Student: What surface does this nanobody cover on its target, the SGNH hydrolase-type esterase domain-containing protein from Vagococcus elongatus?

The target is: MLVSKKGWNNLTKIILFGDSITAGWNEEGITDALTSKVAAIFPEDHIINAGIPGDTTSDGLKRLEAHVLRYQPDIVTLFFGANDVAIDRLISLNKYLANMVDIIEKIGPEKVILFSAPYTKQAIRKFDRPLSRCRKFSDGLAELAEEKGLPFVNVLDEMINSERADEWLQEDGLHFSDYGYQRLGELFTQKIMEKKRELNND

The starting binder is: QVKLEESGGGLVQAGGSLRLSCAASGSTFSIDPMGWFRQAPGKEREFVADIFLNNGNTYYADSVKGRFTIYRDNYKNTVYLQMNSLKPEDTAVYYCNALIRGSSDEYWGQGTQVTVSS

Predicted structure:
Amino acid sequence: MLVSKKGWNNLTKIILFGDSITAGWNEEGITDALTSKVAAIFPEDHIINAGIPGDTTSDGLKRLEAHVLRYQPDIVTLFFGANDVAIDRLISLNKYLANMVDIIEKIGPEKVILFSAPYTKQAIRKFDRPLSRCRKFSDGLAELAEEKGLPFVNVLDEMINSERADEWLQEDGLHFSDYGYQRLGELFTQKIMEKKRELNND
Amino acid sequence: QVKLEESGGGLVQAGGSLRLSCAASGSTFSIDPMGWFRQAPGKEREFVADIFLNNGNTYYADSVKGRFTIYRDNYKNTVYLQMNSLKPEDTAVYYCNALIRGSSDEYWGQGTQVTVSS
Repeated sequence: MLVSKKGWNNLTKIILFGDSITAGWNEEGITDALTSKVAAIFPEDHIINAGIPGDTTSDGLKRLEAHVLRYQPDIVTLFFGANDVAIDRLISLNKYLANMVDIIEKIGPEKVILFSAPYTKQAIRKFDRPLSRCRKFSDGLAELAEEKGLPFVNVLDEMINSERADEWLQEDGLHFSDYGYQRLGELFTQKIMEKKRELNND
Repeated sequence: QVKLEESGGGLVQAGGSLRLSCAASGSTFSIDPMGWFRQAPGKEREFVADIFLNNGNTYYADSVKGRFTIYRDNYKNTVYLQMNSLKPEDTAVYYCNALIRGSSDEYWGQGTQVTVSS
């Protein structure tokens, strides 16, 4: 029998599930900006980037089967919120959290790592993505993660506590800069490594 | 905006082999992955195999692992499904499928019949 993916314990299937920030969006369009950071640390693993620009958690639910569940992933990073907080998208905190619960349950709670909504540059984004909504959604997800005992990264707090929050972002105040992707990649890989250790010990 | 053309179906005896081909044309720049589904009479369409064109990673349904191999040509817009050790339960219409990276857009071919006689 030739070696197959299922016959070896060293291959992890990792899906990066989210929106334009997950997709690596910059002035050139969709890029490998996030995926390359993760793949550099886990070169033997299969990394699938399932980021779609503009997506909310409602959009993520619609495509969950085709883009996530089909591949029977071992780990899924769940990074939505940057579009859910947009005022014109009309998504309440309760709807965002309900969508996240539904996604988490369909994937399997033991497989997920949650990432909060990010900071947005307020000089530009205070009218469509005000910090108050970013905070409200990030705090709500943090509370959900604690109640369910799920791994969680507070991206908003990481950005603010760095005291360099604006530097994580491009001039549009929403999409991540090269610096931002370096930092986000570190957050992603740290949590993925922790999750992999948990899966190997169980 | 993407057109998928399948070929290679036909009638084959159990234990035999077939190779399916799917060529993508049109706005193919962002296709990733490409793959195959199948639908037997009276059944739901089911996943068979995918290949990610940017890195070559492959994924298979359990029912075909070890018997089917998906691969691409050197130019990346044609994929093949080599089907070995065919069984009567592999009888189905096989559909090529393509997803677009960064989009929920999905494309399907019109299908090619595979019939495996006992």

Tutor: Numbering each chain sequentially, it covers a helical patch bearing target R70 and Y71, and neighbouring strands bearing K13, H46 and I48. Binder F37, F47 and D50 meet the helix, F52 and Y59 reach across from the strands to Y71, and R101 lies by target I30 and D32. Every structure and shift in binding here is computed, not measured.

Student: Binder S104, in CDR3, only grazes target I52. Does S104Y impair binding?

Tutor: No, predicted binding improves, and this mutant becomes the parent. The tyrosine lies against target I52, D55 and R63 and hydrogen bonds to D55, while its backbone bonds to H67. The binder shifts, costing D50 its salt bridge to target R70, but a ring with a polar tip probably compensates by reaching surface that serine cannot.

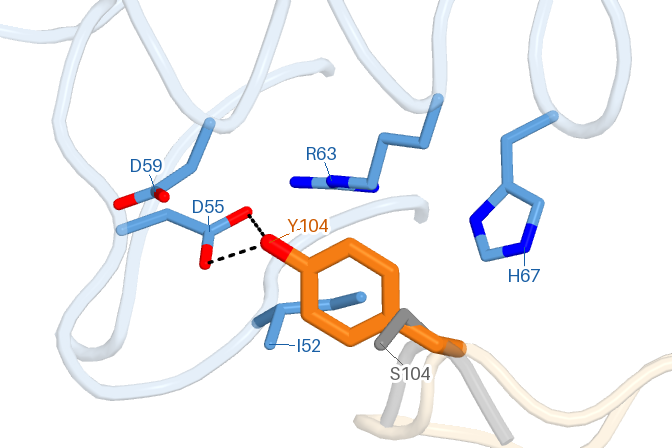
S104Y beside target I52, D55, D59, R63 and H67, with the old side chain gray, the new one orange and target residues blue. These views use one predicted model apiece and draw its polar contacts as dashes; the text goes by what most predictions agree on, which may be fewer bonds.

Student: In CDR2, I51 has no steady target contact and T58 brushes target H46. How does predicted affinity respond to I51V with T58V?

Tutor: It falls. Neither valine gains a contact, and the binder moves, with D50 and F52 losing hold of target H46. The effect may be indirect, and neither change can be singled out.

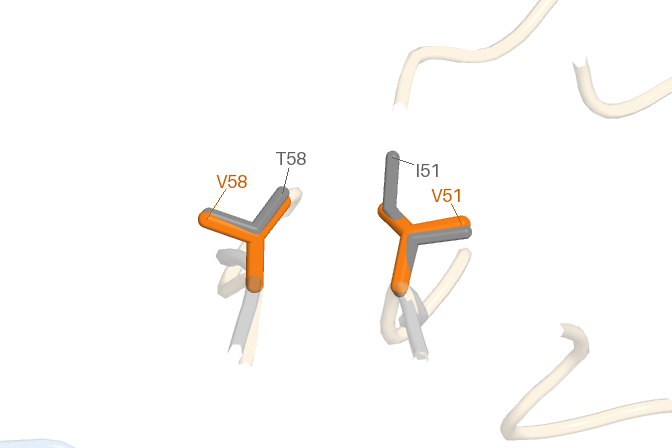
I51V and T58V, with the old binder laid onto the new pose and no target residue near enough to draw.

Student: Binder R101 now forms a salt bridge with target D32, touches N49 and hydrogen bonds to the backbone of A23 and T31. Does R101I weaken or strengthen the association?

Tutor: It weakens the modelled association. The binder docks differently, with isoleucine against target I52. A hydrocarbon side chain cannot replace arginine's polar bonds, which plausibly explains the loss.

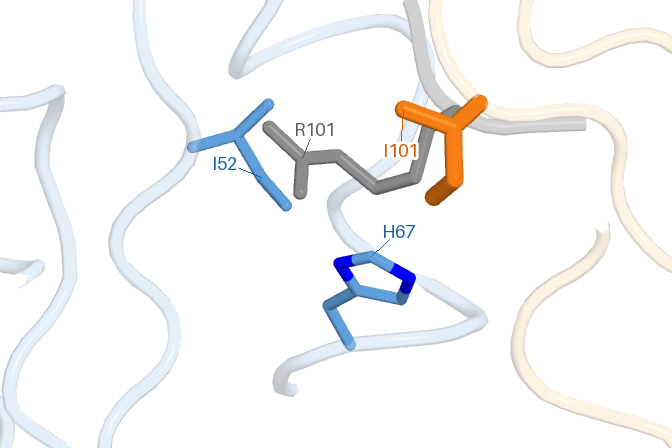
R101I near target I52 and H67, with the old binder laid onto the new pose.

Student: Binder N57, in CDR2, hydrogen bonds to the backbone of target P43. What's the likely effect of N57D?

Tutor: Likely a loss in binding. The aspartate rests against target H46, the P43 bond is gone and the pose shifts. Asparagine's amide can donate a hydrogen bond to a backbone carbonyl and aspartate cannot, which may be the reason.

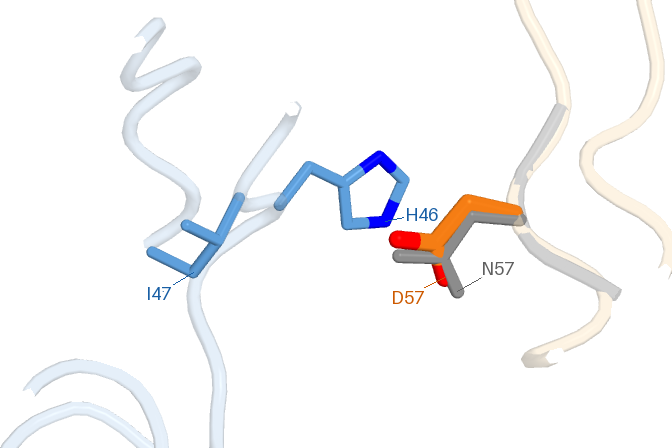
N57D near target H46 and I47, with the old binder laid onto the new pose.

Student: Binder F52 sits against target H46, I47 and I48, and N54 skims D32. What does F52Y with N54S do to the strength of the complex?

Tutor: It weakens the predicted complex greatly. Tyrosine keeps only I48, serine makes no steady contact, and binder F37 and N97 lose target Y71. The added hydroxyl may fit poorly here, but the serine could also be responsible.

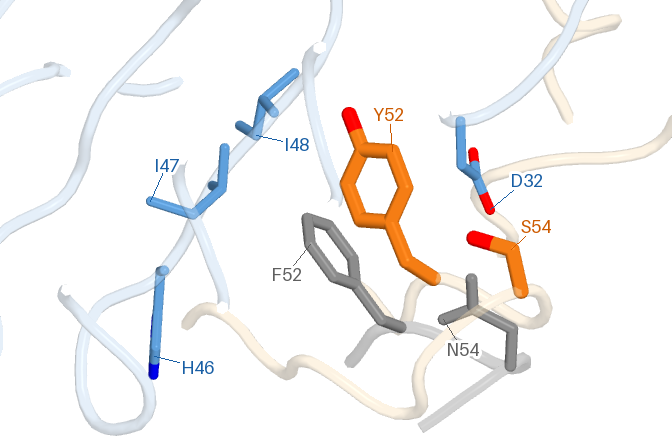
F52Y and N54S with target D32, H46, I47 and I48.

Student: Does F52W alone, replacing that same ring against H46, I47 and I48, impair binding?

Tutor: Yes, predicted binding is badly impaired. Tryptophan leaves those residues for target A50, H67 and Y71, hydrogen bonding to Y71 as the binder shifts. The larger ring seems not to fit this parent's arrangement.

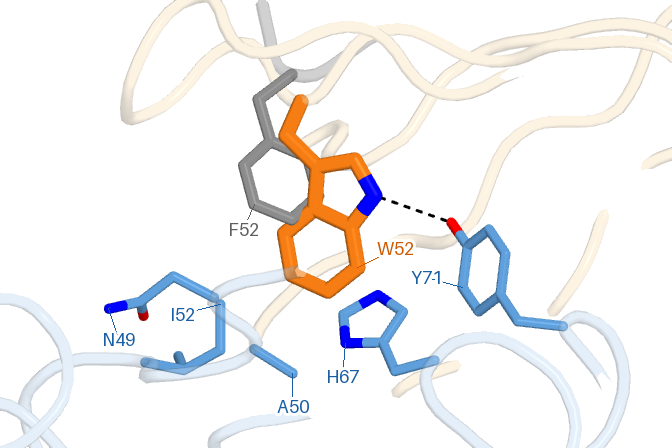
F52W among target N49, A50, I52, H67 and Y71, with the old binder laid onto the new pose.

Student: Binder F29, in CDR1, has no steady target contact, while L99, in CDR3, leans on target Y71. Describe the predicted affinity after F29S with L99D.

Tutor: It rises, and both changes go into the parent. Neither new residue holds the target, so their own contacts don't explain it. The binder resettles, with F47 against target R70 and D50 hydrogen bonded to Y71. That may help, though similar contacts appear in weaker mutants too.

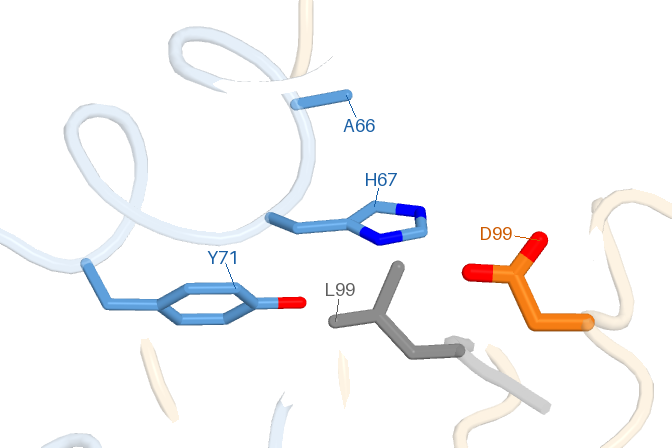
L99D near target A66, H67 and Y71.

Student: In this parent, R101 just rests against target I30. Does R101L weaken or strengthen the association?

Tutor: It weakens it sharply in the prediction, leaving no reliable placement for the binder. Leucine ought to suit an isoleucine neighbour, so arginine probably offers more than that contact shows, perhaps a charge that complements target D32.

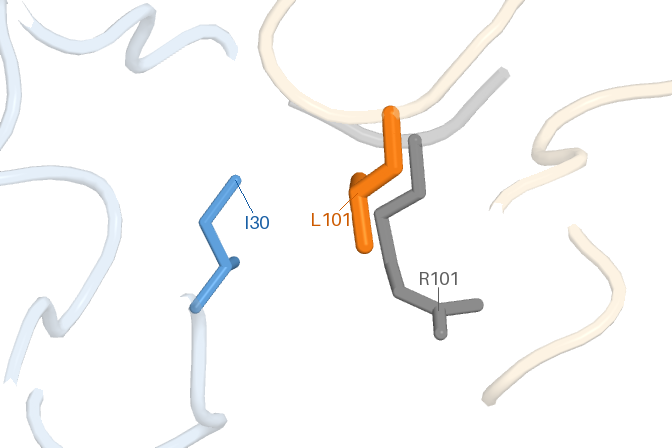
R101L beside target I30.

Student: Binder D99 has no lasting contact with the target. What's the likely effect of D99R?

Tutor: Likely a gain in binding, and this mutant is the new parent. Arginine lies along target H67 and hydrogen bonds to H67 and Y71. Its length and hydrogen-bond donors apparently reach partners that the short aspartate misses.

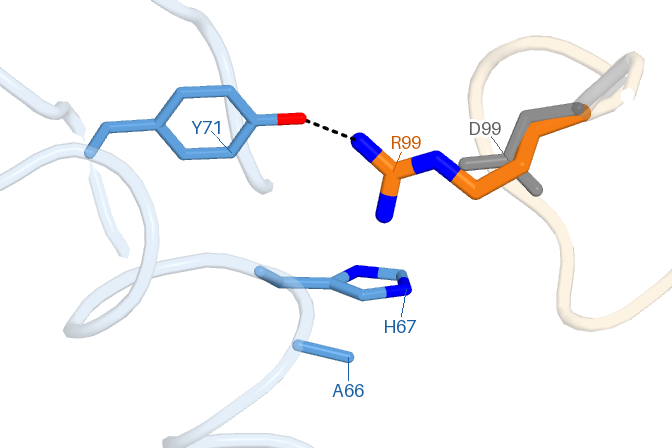
D99R with target A66, H67 and Y71.

Student: Binder D50, in CDR2, touches and hydrogen bonds to target Y71, and S103 brushes I52 and H67. What does D50Y with S103N do to the complex?

Tutor: It is predicted to weaken it severely, and no dependable pose emerges. A bulky ring could crowd Y71 and displace the aspartate's bond, although this pair cannot isolate that effect.

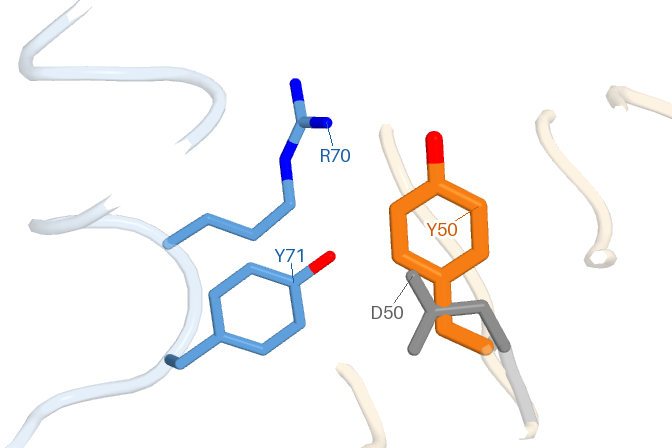
D50Y near target R70 and Y71, with the mutant laid onto the parent's pose.

Student: Binder G102 lightly touches target I30, G51, I52 and P53. Does G102I, again with S103N, impair binding?

Tutor: Yes, predicted binding is impaired. Isoleucine meets I30 and asparagine only grazes I52. Binder R99 and R101 gain hydrogen bonds, so the contacts don't explain the loss, but CDR3 may need glycine's flexibility. Since a pose survives with S103N here, D50Y looks the likelier cause of the previous collapse.

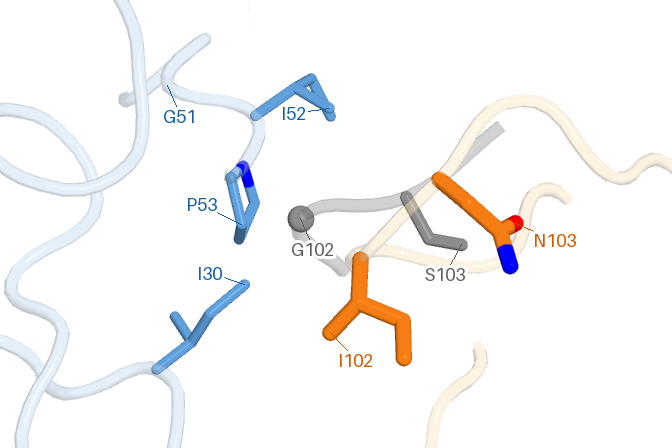
G102I and S103N beside target I30, G51, I52 and P53.

Student: D50 still bonds to target Y71, and G102 still skims the surface around I52. Describe the predicted affinity after D50S with G102E.

Tutor: It falls steeply, and the binder has no convincing position. Serine may be too short to reach Y71, and glutamate puts bulk and charge by a largely nonpolar patch. Either or both could be at fault.

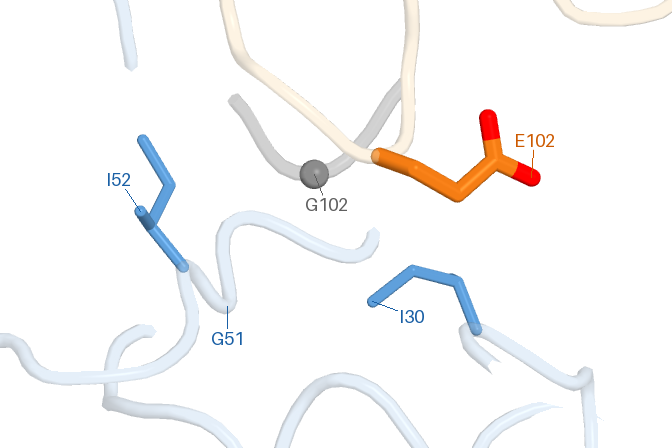
G102E near target I30, G51 and I52, with the mutant laid onto the parent's pose.

Student: Binder F52 now lies against target I48 and Y71. Does F52W weaken or strengthen the association in this parent?

Tutor: It does neither, as modelled, and the parent keeps phenylalanine. Tryptophan meets the same I48 and Y71. Given its earlier cost, room for the larger ring seems to depend on how the rest of the binder sits.

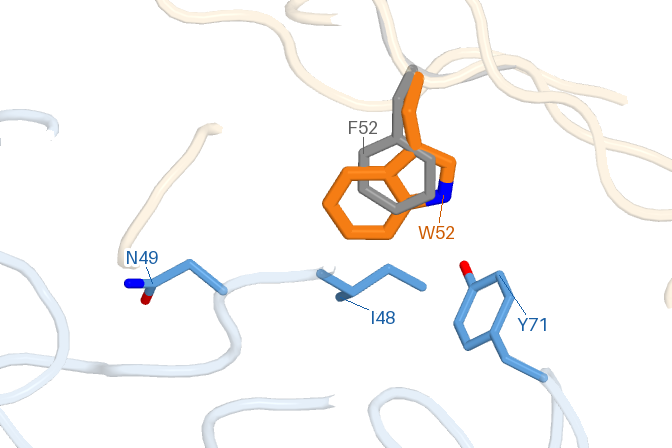
F52W with target I48, N49 and Y71.

Student: R101 remains against target I30. What's the likely effect of R101W?

Tutor: Likely a large loss in binding. Tryptophan spreads over target I30, T31, D32 and N49, but the binder shifts. Its E106 gains a salt bridge to target R70, while F47 loses R70, F52 loses Y71 and Y59 loses its bond to H46. As with isoleucine and leucine, a hydrophobic side chain appears a poor substitute for a flexible, charged one.

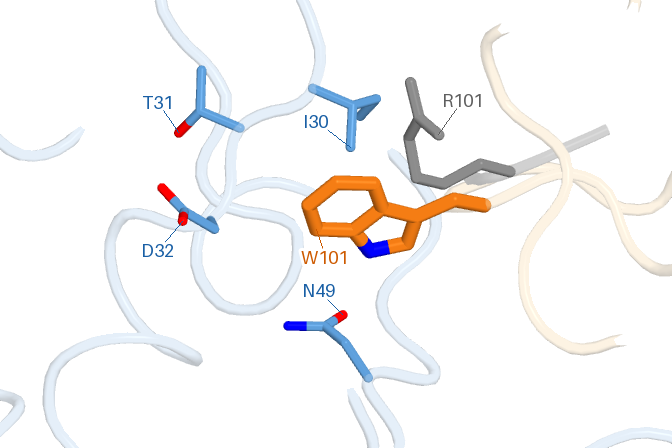
R101W against target I30, T31, D32 and N49.

Student: What does D50I alone, at the residue hydrogen bonded to target Y71, do to the strength of the complex?

Tutor: It weakens the computed complex drastically, with no trustworthy pose. This time the aspartate is the only residue replaced. Isoleucine cannot accept a hydrogen bond from Y71 or complement nearby R70, so the carboxylate probably helps anchor the interface.

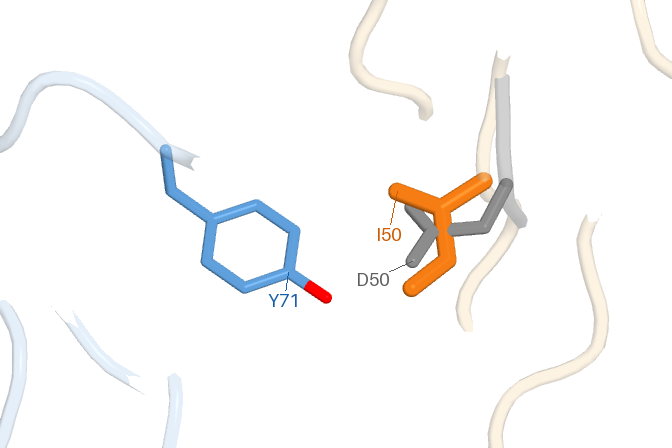
D50I near target Y71, with the mutant laid onto the parent's pose.

Student: Which design is best overall?

Tutor: The one carrying F29S, L99R (by way of aspartate) and S104Y. Its predicted binding is far better than the start's, and its interface is modelled with confidence.

Its sequence is: QVKLEESGGGLVQAGGSLRLSCAASGSTSSIDPMGWFRQAPGKEREFVADIFLNNGNTYYADSVKGRFTIYRDNYKNTVYLQMNSLKPEDTAVYYCNARIRGSYDEYWGQGTQVTVSS

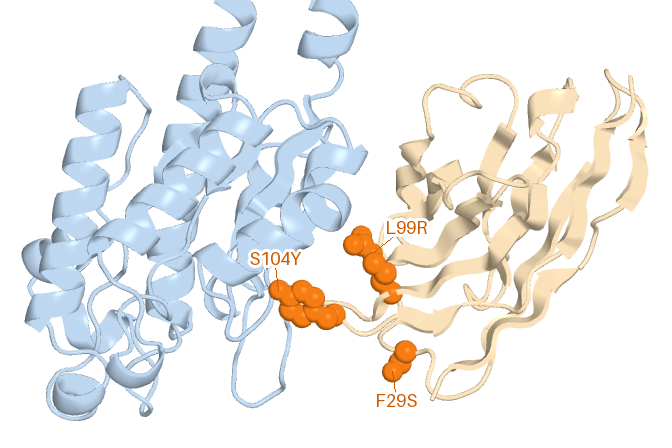
The whole final complex, target pale blue and binder pale orange, with side chains that differ from the start as orange spheres.

Student: So what does this target want from a binder?

Tutor: The predictions favor surrounding target Y71 with aspartate at binder position 50, aromatic rings at 52 and 59, and arginine at 99, which also bonds to target H67. Binder F37 and F47 cover R70, and Y59 extends to K13, H46 and I48, though those three binder residues are never varied. In CDR3, the predictions favor arginine at 101 by target I30, and tyrosine at 104, whose ring covers I52 and whose hydrogen bonds reach D55 and R63.

They argue against replacing D50, putting hydrophobic residues at 101 or an acid at 57, and, less certainly, adding bulk at 102. Phenylalanine is the safer ring at 52. Extra local contacts are a poor guide when they unseat the binder around target R70 and Y71.